# Swaps in a minibinder against a bacterial pyrophosphokinase

A phenylalanine on a helix stands out among the many small and aliphatic residues at this site on 2-amino-4-hydroxy-6-hydroxymethyldihydropteridine pyrophosphokinase, a bacterial enzyme of folate synthesis. The binder is an 88-residue miniprotein. All structures and effects here are computed rather than measured, with each outcome drawn from comparing modelled interfaces.

Target sequence: MTESPDPAGRRPGEETVTLGLGSNLGDRLASLRRGWAAVGALDGVRPLDCSGIWETAYVGPGGAQPPYLNACARIATVLAPRALLTALQRIERDCGRPPATHLRPRILDLDILLFGDRLVREPDLVIPHPRLRERAFVLEPLAELDPGLILPDSGLTVGAVRAIIRAAGGPPVRPLPGGTLAWDGNDG

Starting binder: DEDEKQYHPWFTLDIERNKEDNTVTVKIKLEYVNKDGEEVEIEAEGTVPRDNSPDGVKAAILLILNKLYDKADDESKKKIEKVMKALE

In silico complex, binder last:
Amino acid sequence: MTESPDPAGRRPGEETVTLGLGSNLGDRLASLRRGWAAVGALDGVRPLDCSGIWETAYVGPGGAQPPYLNACARIATVLAPRALLTALQRIERDCGRPPATHLRPRILDLDILLFGDRLVREPDLVIPHPRLRERAFVLEPLAELDPGLILPDSGLTVGAVRAIIRAAGGPPVRPLPGGTLAWDGNDG
Amino acid sequence: DEDEKQYHPWFTLDIERNKEDNTVTVKIKLEYVNKDGEEVEIEAEGTVPRDNSPDGVKAAILLILNKLYDKADDESKKKIEKVMKALE
């Protein structure tokens, strides 16, 4: 039995999931890359693509913190949303996330942004991510992946929401020159 | 001192799509501190006939933005115009 090699072909039972990745402590780029590799190694997960890396200043309580690096990536998965969340939380812990770090710099954050076109509202699990439409550090990398993607909660495209947030004057974000999640498998 | 300035999204957009009666409810709120240090809070809301397509949702947003514009002061109008242009 062989699976289709076609990247556009969906395997039975899979859904496309969009993840947010972030880090503002330690070797941020290494942490993002390690996190993405760990996600790709999960049973029931197949990596699809990833954005470039974006940098934004921390703005919030707790005083000055290092700038964040952020990216978005997509996977195909047969895992249910709760099972995926549990797996992502384990990866965060394995990358050295301190247990009680409210409002502190973080080595690795992994968020479920979108899970197909599902609407999920459970304790500790809301999909689409509730802050997605307000976060330039999510919208910029997401627009790199698919600016035409329709957000299931609003009906707007990612590109339209990105334009609204830019017009609203959110925190500055900029691409990180040379930053990629992928260690590039293209030249095999 | 720059620590007193907050990066705050002055623009809130709530959308509810109801396919059963082909309507979209849009609520838009502006909330910020203006150049004179005064708190500004204005909002507009409306339910319009469908459309479930992305173009229809944009049209609904633009309609409610115009309602907000009509009640806005000059500074708020400039902010609203930026959002309107971003949706073109």

Each mutant is made from, and compared with, the best design so far, called the working design. Initially this is the starting binder, which the model cannot place reliably on the target.

## V57T

Does V57T reduce the binder's affinity for the target?

Prediction: No, it leaves it about as is. The swap replaces a methyl group with a hydroxyl in the binder's first helix. Neither version has a reliable pose, so there are no contacts to compare, and V57 stays.

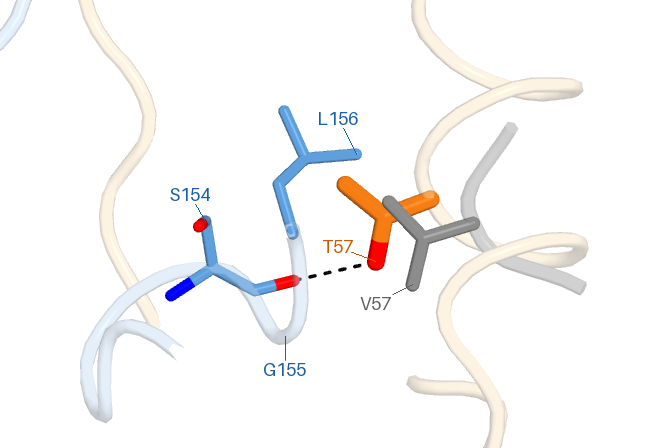
V57T near target S154, G155 and L156, with the old side chain in gray, the new one in orange and target residues in blue. Only one of the repeated predictions is pictured each time, with dashes for its possible hydrogen bonds; the text follows the consensus of the predictions, so the two can differ.

## I15Y

Does I15Y improve recognition of the target?

Prediction: No, recognition worsens. Isoleucine suits a strand, and this one in the binder's first strand gives way to a larger aromatic side chain. With both placements uncertain, contacts cannot explain the loss. I15 stays.

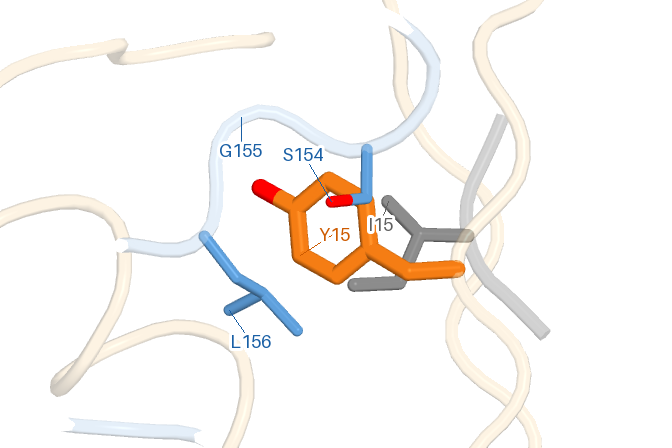
I15Y beside target S154, G155 and L156.

## R50Y

True or false: with R50Y, the binder no longer binds as well as the working design.

Prediction: False; it binds better. A credible pose now appears, with the binder's loop residue Y50 resting on target S154 and G155. A flat ring may suit this loop better than a flexible, charged arginine, since glycine leaves its backbone exposed. R50Y enters the working design.

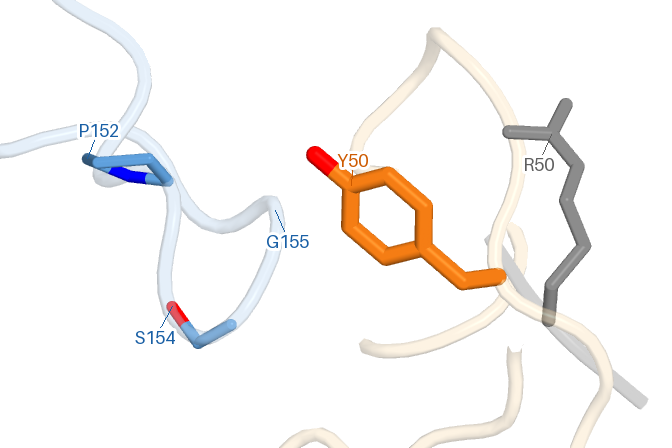
R50Y with target P152, S154 and G155, the old binder laid onto the new pose.

## K19E

After K19E, does the binder attach to the target better than before?

Prediction: Yes, it attaches far better. This binder loop position lies against target L119 with either side chain. The pose shifts, however, and binder F11 gains a contact with target I165, binder V57 with target S154, and binder K58 with target L156.

Target R121 is nearby, so replacing a positive charge with a negative one may ease the approach, although E19 shows no salt bridge. The swap is carried forward.

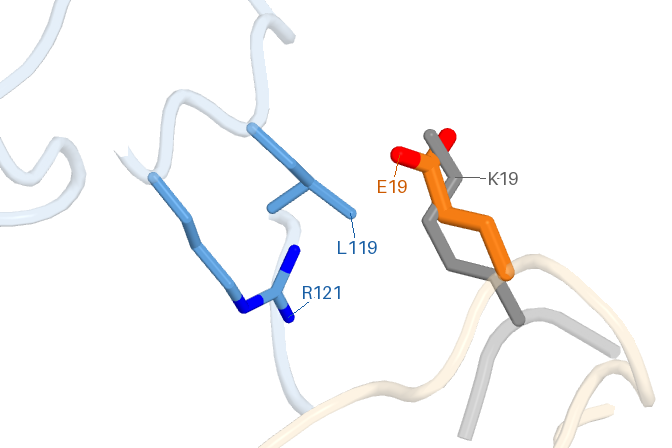
K19E beside target L119 and R121.

## D3G

Does D3G weaken the binder's affinity?

Prediction: No, affinity is about the same. Position 3 lies in the binder's N-terminal loop and makes no lasting target contact as aspartate or glycine, so there seems little to lose. The working design keeps D3.

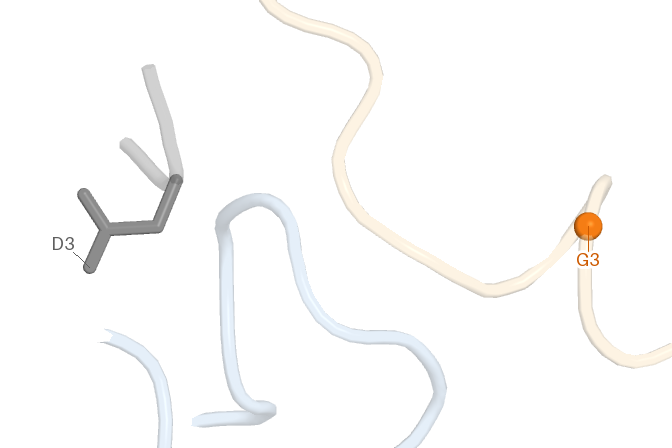
D3G, the old binder laid onto the new pose, with no target residue close enough to draw.

## P54G and L87V

Do P54G and L87V together improve recognition?

Prediction: Yes, recognition improves. In a binder loop, P54 packs against target L156, whereas G54 forms a backbone-to-backbone hydrogen bond with target G155. Glycine offers flexibility and the amide hydrogen that proline lacks, either of which could help. In the binder's second helix, V87 keeps the contact that leucine makes with target I164.

As the pose shifts, binder V24 meets target S154 and binder V57 leaves it. Neither swap can take the credit alone, and both join the working design.

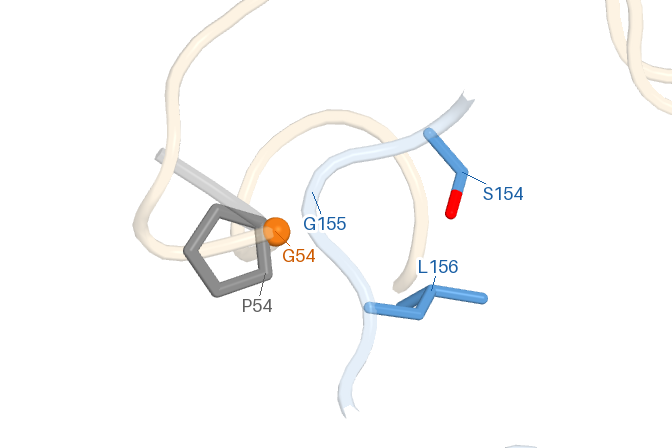
P54G beside target S154, G155 and L156.

## I61M

True or false: with I61M, the binder holds the target less well.

Prediction: False; it holds about as well. In the binder's first helix, I61 only grazes target L156 and I164. The longer methionine settles against I164, which binder A86 now reaches too. This extra packing brings no clear benefit, so I61 stays.

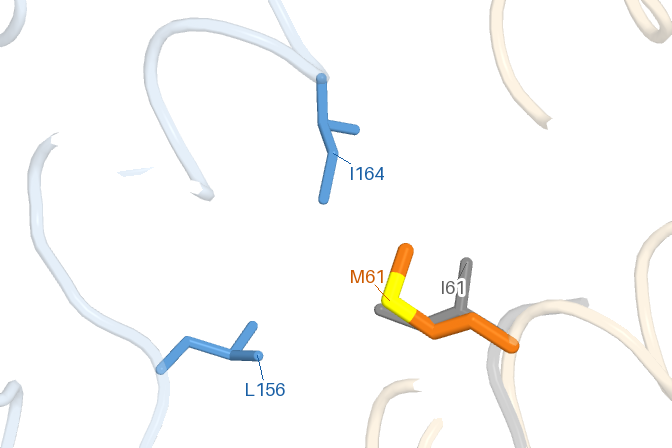
I61M beside target L156 and I164.

## D3W and G54A

With D3W and G54A, does the binder attach better?

Prediction: No, about as before. Where binder D3 has no steady partner, W3 spreads across target E55, T56, A57, P67, P172, V173 and R174. Binder A54 contacts target L156, but the backbone hydrogen bond to target G155 is gone.

In the shifted pose, binder Q6 reaches target G63 and A64, and binder Y7 reaches target A57. Meanwhile binder V24 loses target S154, and binder Y50 loses target G155. Gains and losses may cancel, though the swaps' separate effects are unknown. Neither is kept.

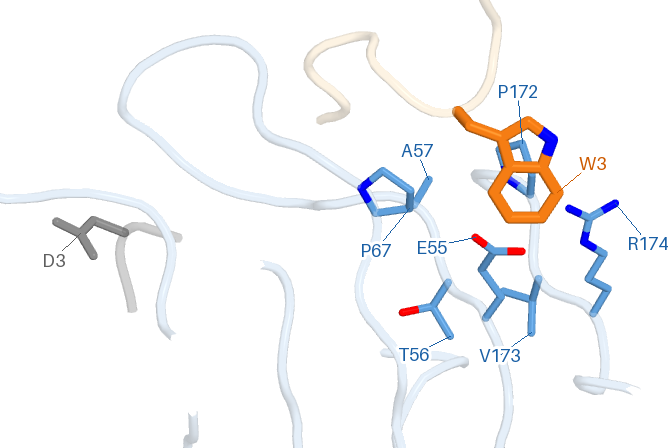
D3W with target E55, T56, A57, P67 and P172 to R174, the old binder laid onto the new pose.

## Q6M and I61Q

Do Q6M and I61Q reduce affinity?

Prediction: Yes, they reduce it greatly. The mutant can no longer be placed with confidence. Beforehand, binder loop residue Q6 has no stable contact, and binder I61 lightly brushes target L156 and I164.

Since position 61 accepts isoleucine and methionine, polar glutamine may disturb hydrophobic packing there, within the binder or against the target. Q6M could also be responsible, and both swaps are dropped.

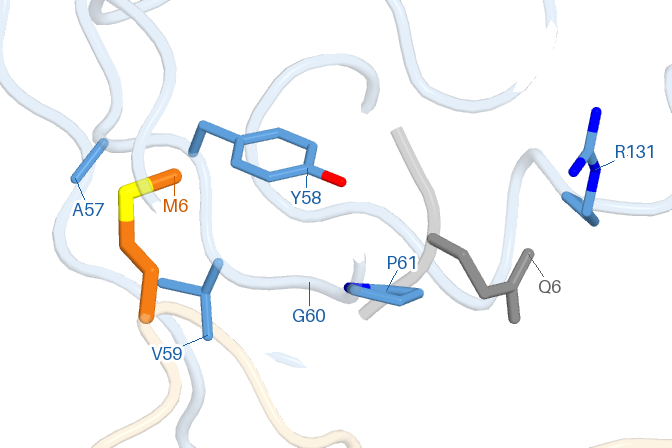
Q6M near target A57 to P61 and R131, the mutant laid onto the earlier design's pose.

## D1N

Does D1N give better recognition of the target?

Prediction: No; recognition is essentially unaffected. The binder's first residue loses its side-chain charge and has no steady partner either way. Binder Y7 slips off target V59 at no evident cost. D1 stays.

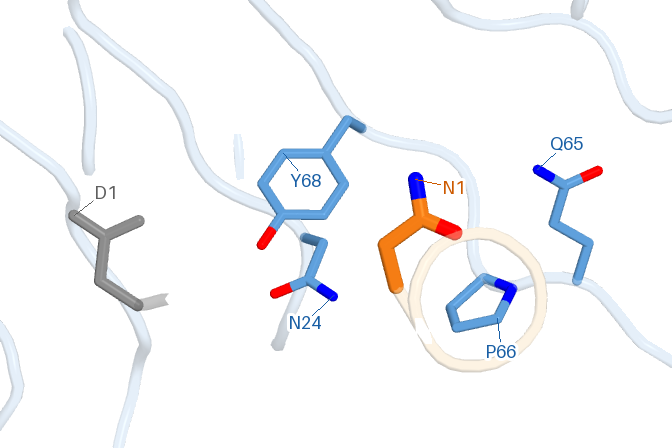
D1N near target N24, Q65, P66 and Y68, the old binder laid onto the new pose.

## D1N and E2D

True or false: with D1N and E2D, the binder falls behind the working design.

Prediction: False; it binds about as well. Neither position in the binder's N-terminal loop holds on to the target before or after, which probably explains why neutralizing one acid and shortening the other matters so little. Neither swap is kept.

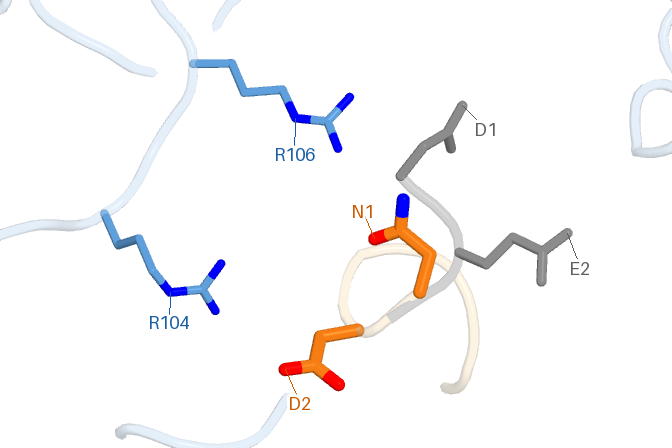
D1N and E2D near target R104 and R106, the old binder laid onto the new pose.

## D1Y

Does the binder attach better after D1Y?

Prediction: No, much as before. Binder Y1 skims target Y58 and R135, where aspartate has no lasting contact. A ring at a free chain end may be too mobile to contribute much, and the working design is unchanged.

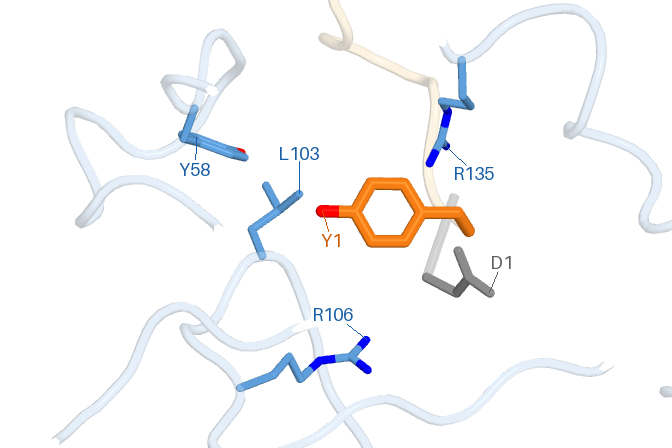
D1Y near target Y58, L103, R106 and R135, the old binder laid onto the new pose.

## Y7M

Does Y7M lower the binder's affinity?

Prediction: No, it stays about level. The binder's loop residue Y7 lies against target V59, G170 and P171, while methionine retains only V59. The ring's wider footprint appears dispensable, but the swap offers no gain and is not kept.

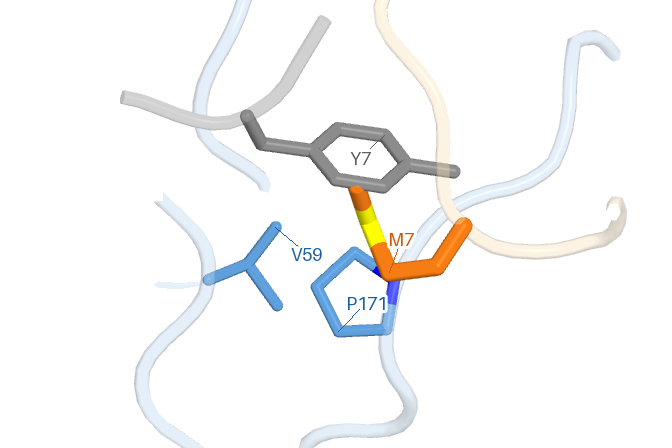
Y7M with target V59 and P171, the old binder laid onto the new pose.

## E2D

Does E2D on its own improve recognition?

Prediction: No; recognition hardly changes. Binder D2 meets target L103, whereas E2 has no regular partner, and binder Y7 loses target V59. An acid against a leucine offers little chemical complementarity, which fits the outcome. E2 stays.

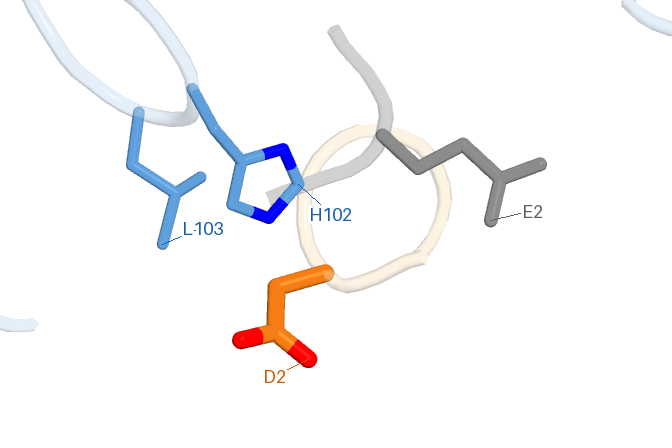
E2D near target H102 and L103, the old binder laid onto the new pose.

## Y7A

True or false: with Y7A, the binder no longer matches the working design.

Prediction: False; it binds roughly as well. Alanine at binder position 7 gives up the packing on target V59, G170 and P171 altogether. Together with Y7M, this suggests that these contacts carry little weight. With nothing gained, Y7 stays.

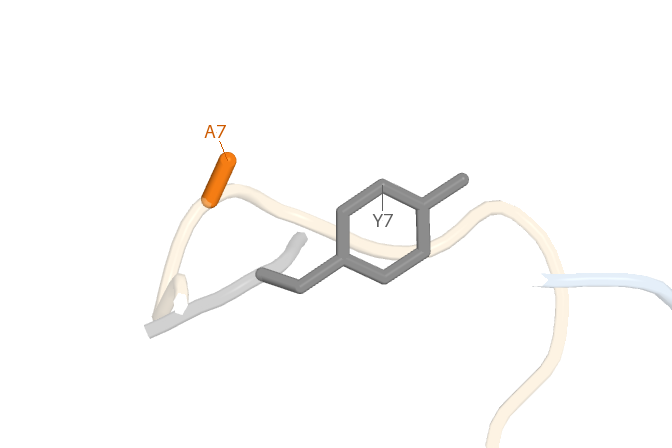
Y7A, the old binder laid onto the new pose, with no target residue close enough to draw.

## E16V

After E16V, does the binder attach more firmly?

Prediction: No, about as firmly as before. E16, in the binder's first strand, forms a salt bridge with target R121. Valine gives that up and just brushes target D153. Surface salt bridges often add little because water competes for both charges, which may apply here. E16 stays.

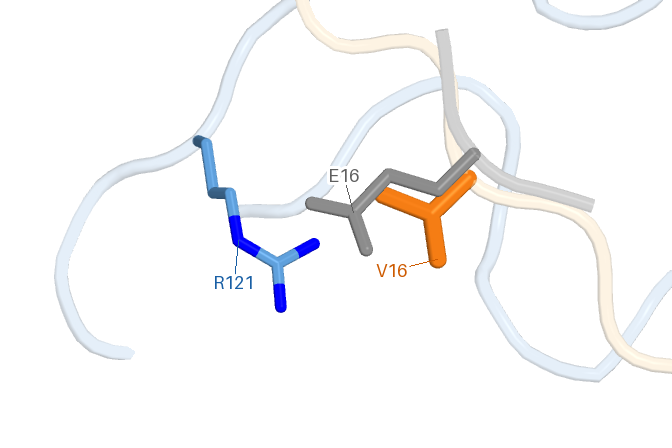
E16V beside target R121.

## E4Q

Does E4Q reduce affinity for the target?

Prediction: No, it makes little difference. Binder loop residue E4 grazes target Y58 and Q65, while Q4 lies against target Y68 and F137. A neutral amide may sit more comfortably on aromatic rings, but no advantage follows and the swap is not kept.

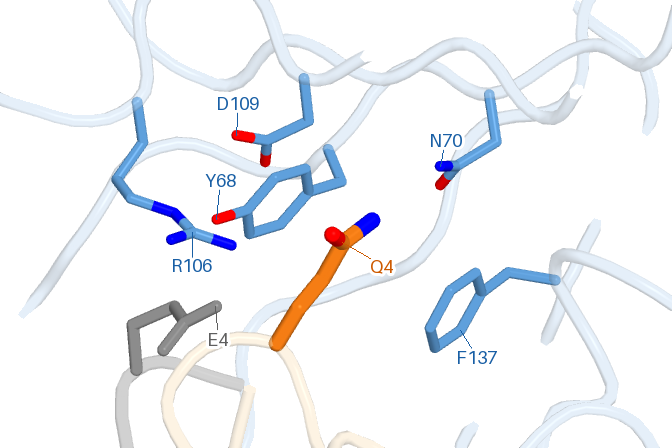
E4Q near target Y68, N70, R106, D109 and F137, the old binder laid onto the new pose.

## E16A

Does E16A improve recognition of the target?

Prediction: No; recognition is much the same. Like valine, alanine at binder position 16 loses the salt bridge to target R121 and makes only glancing contact with target D153. Both mutants suggest that the bridge is optional. The working design retains E16.

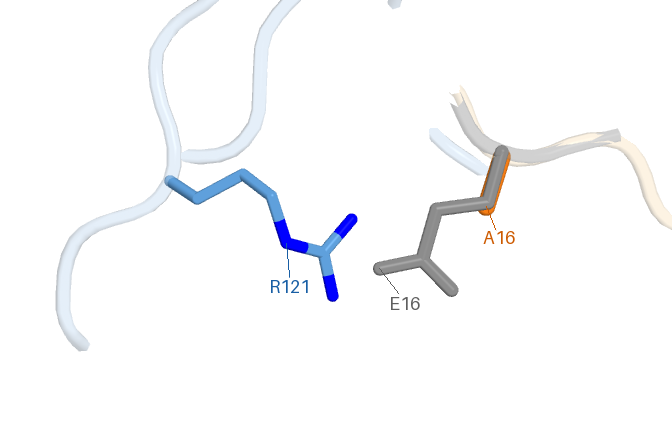
E16A beside target R121.

## The resulting design

The best design carries K19E, R50Y, P54G and L87V. It is predicted to bind far better than the starting binder, and its modelled interface is confident.

Final binder: DEDEKQYHPWFTLDIERNEEDNTVTVKIKLEYVNKDGEEVEIEAEGTVPYDNSGDGVKAAILLILNKLYDKADDESKKKIEKVMKAVE

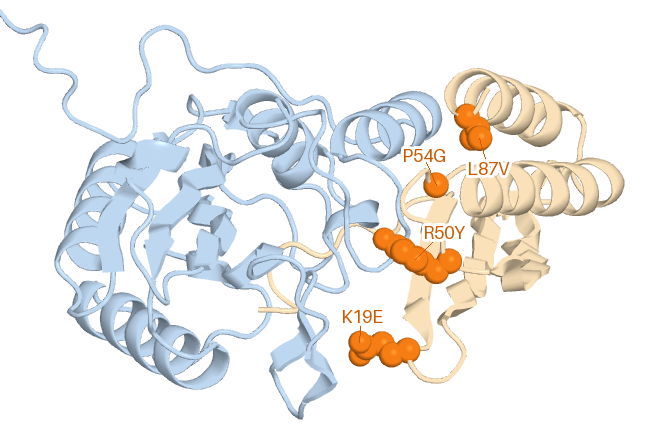
The whole final complex, with the target in pale blue, the binder in pale orange and the side chains changed by K19E, R50Y, P54G and L87V as orange spheres.

## What this target wants

The predictions favor a close fit around the target loop from P152 to L156. They prefer tyrosine to arginine at binder position 50, against target S154 and G155. Glycine at binder 54 bonds to the G155 backbone, though its benefit is seen only together with L87V. Binder I15, V24, V57 and K58 also pack on this loop, and binder R17 hydrogen-bonds to the backbone of target P152. At binder 19, beside target L119 and near R121, glutamate is strongly favored over lysine.

The target helix spanning A163 to A168 is met by nonpolar binder residues W10, F11, V83, A86 and V87. That chemistry suits its alanines and I164, although none of these positions is tested alone.

The predictions are largely indifferent to the swaps tried at binder positions 1 to 4, 7 and 16, even when a salt bridge or aromatic contact disappears. They disfavor Q6M combined with I61Q, so a hydrophobic residue is the safer choice at binder 61. They also disfavor tyrosine at binder 15, though that result comes from a design without a reliable pose.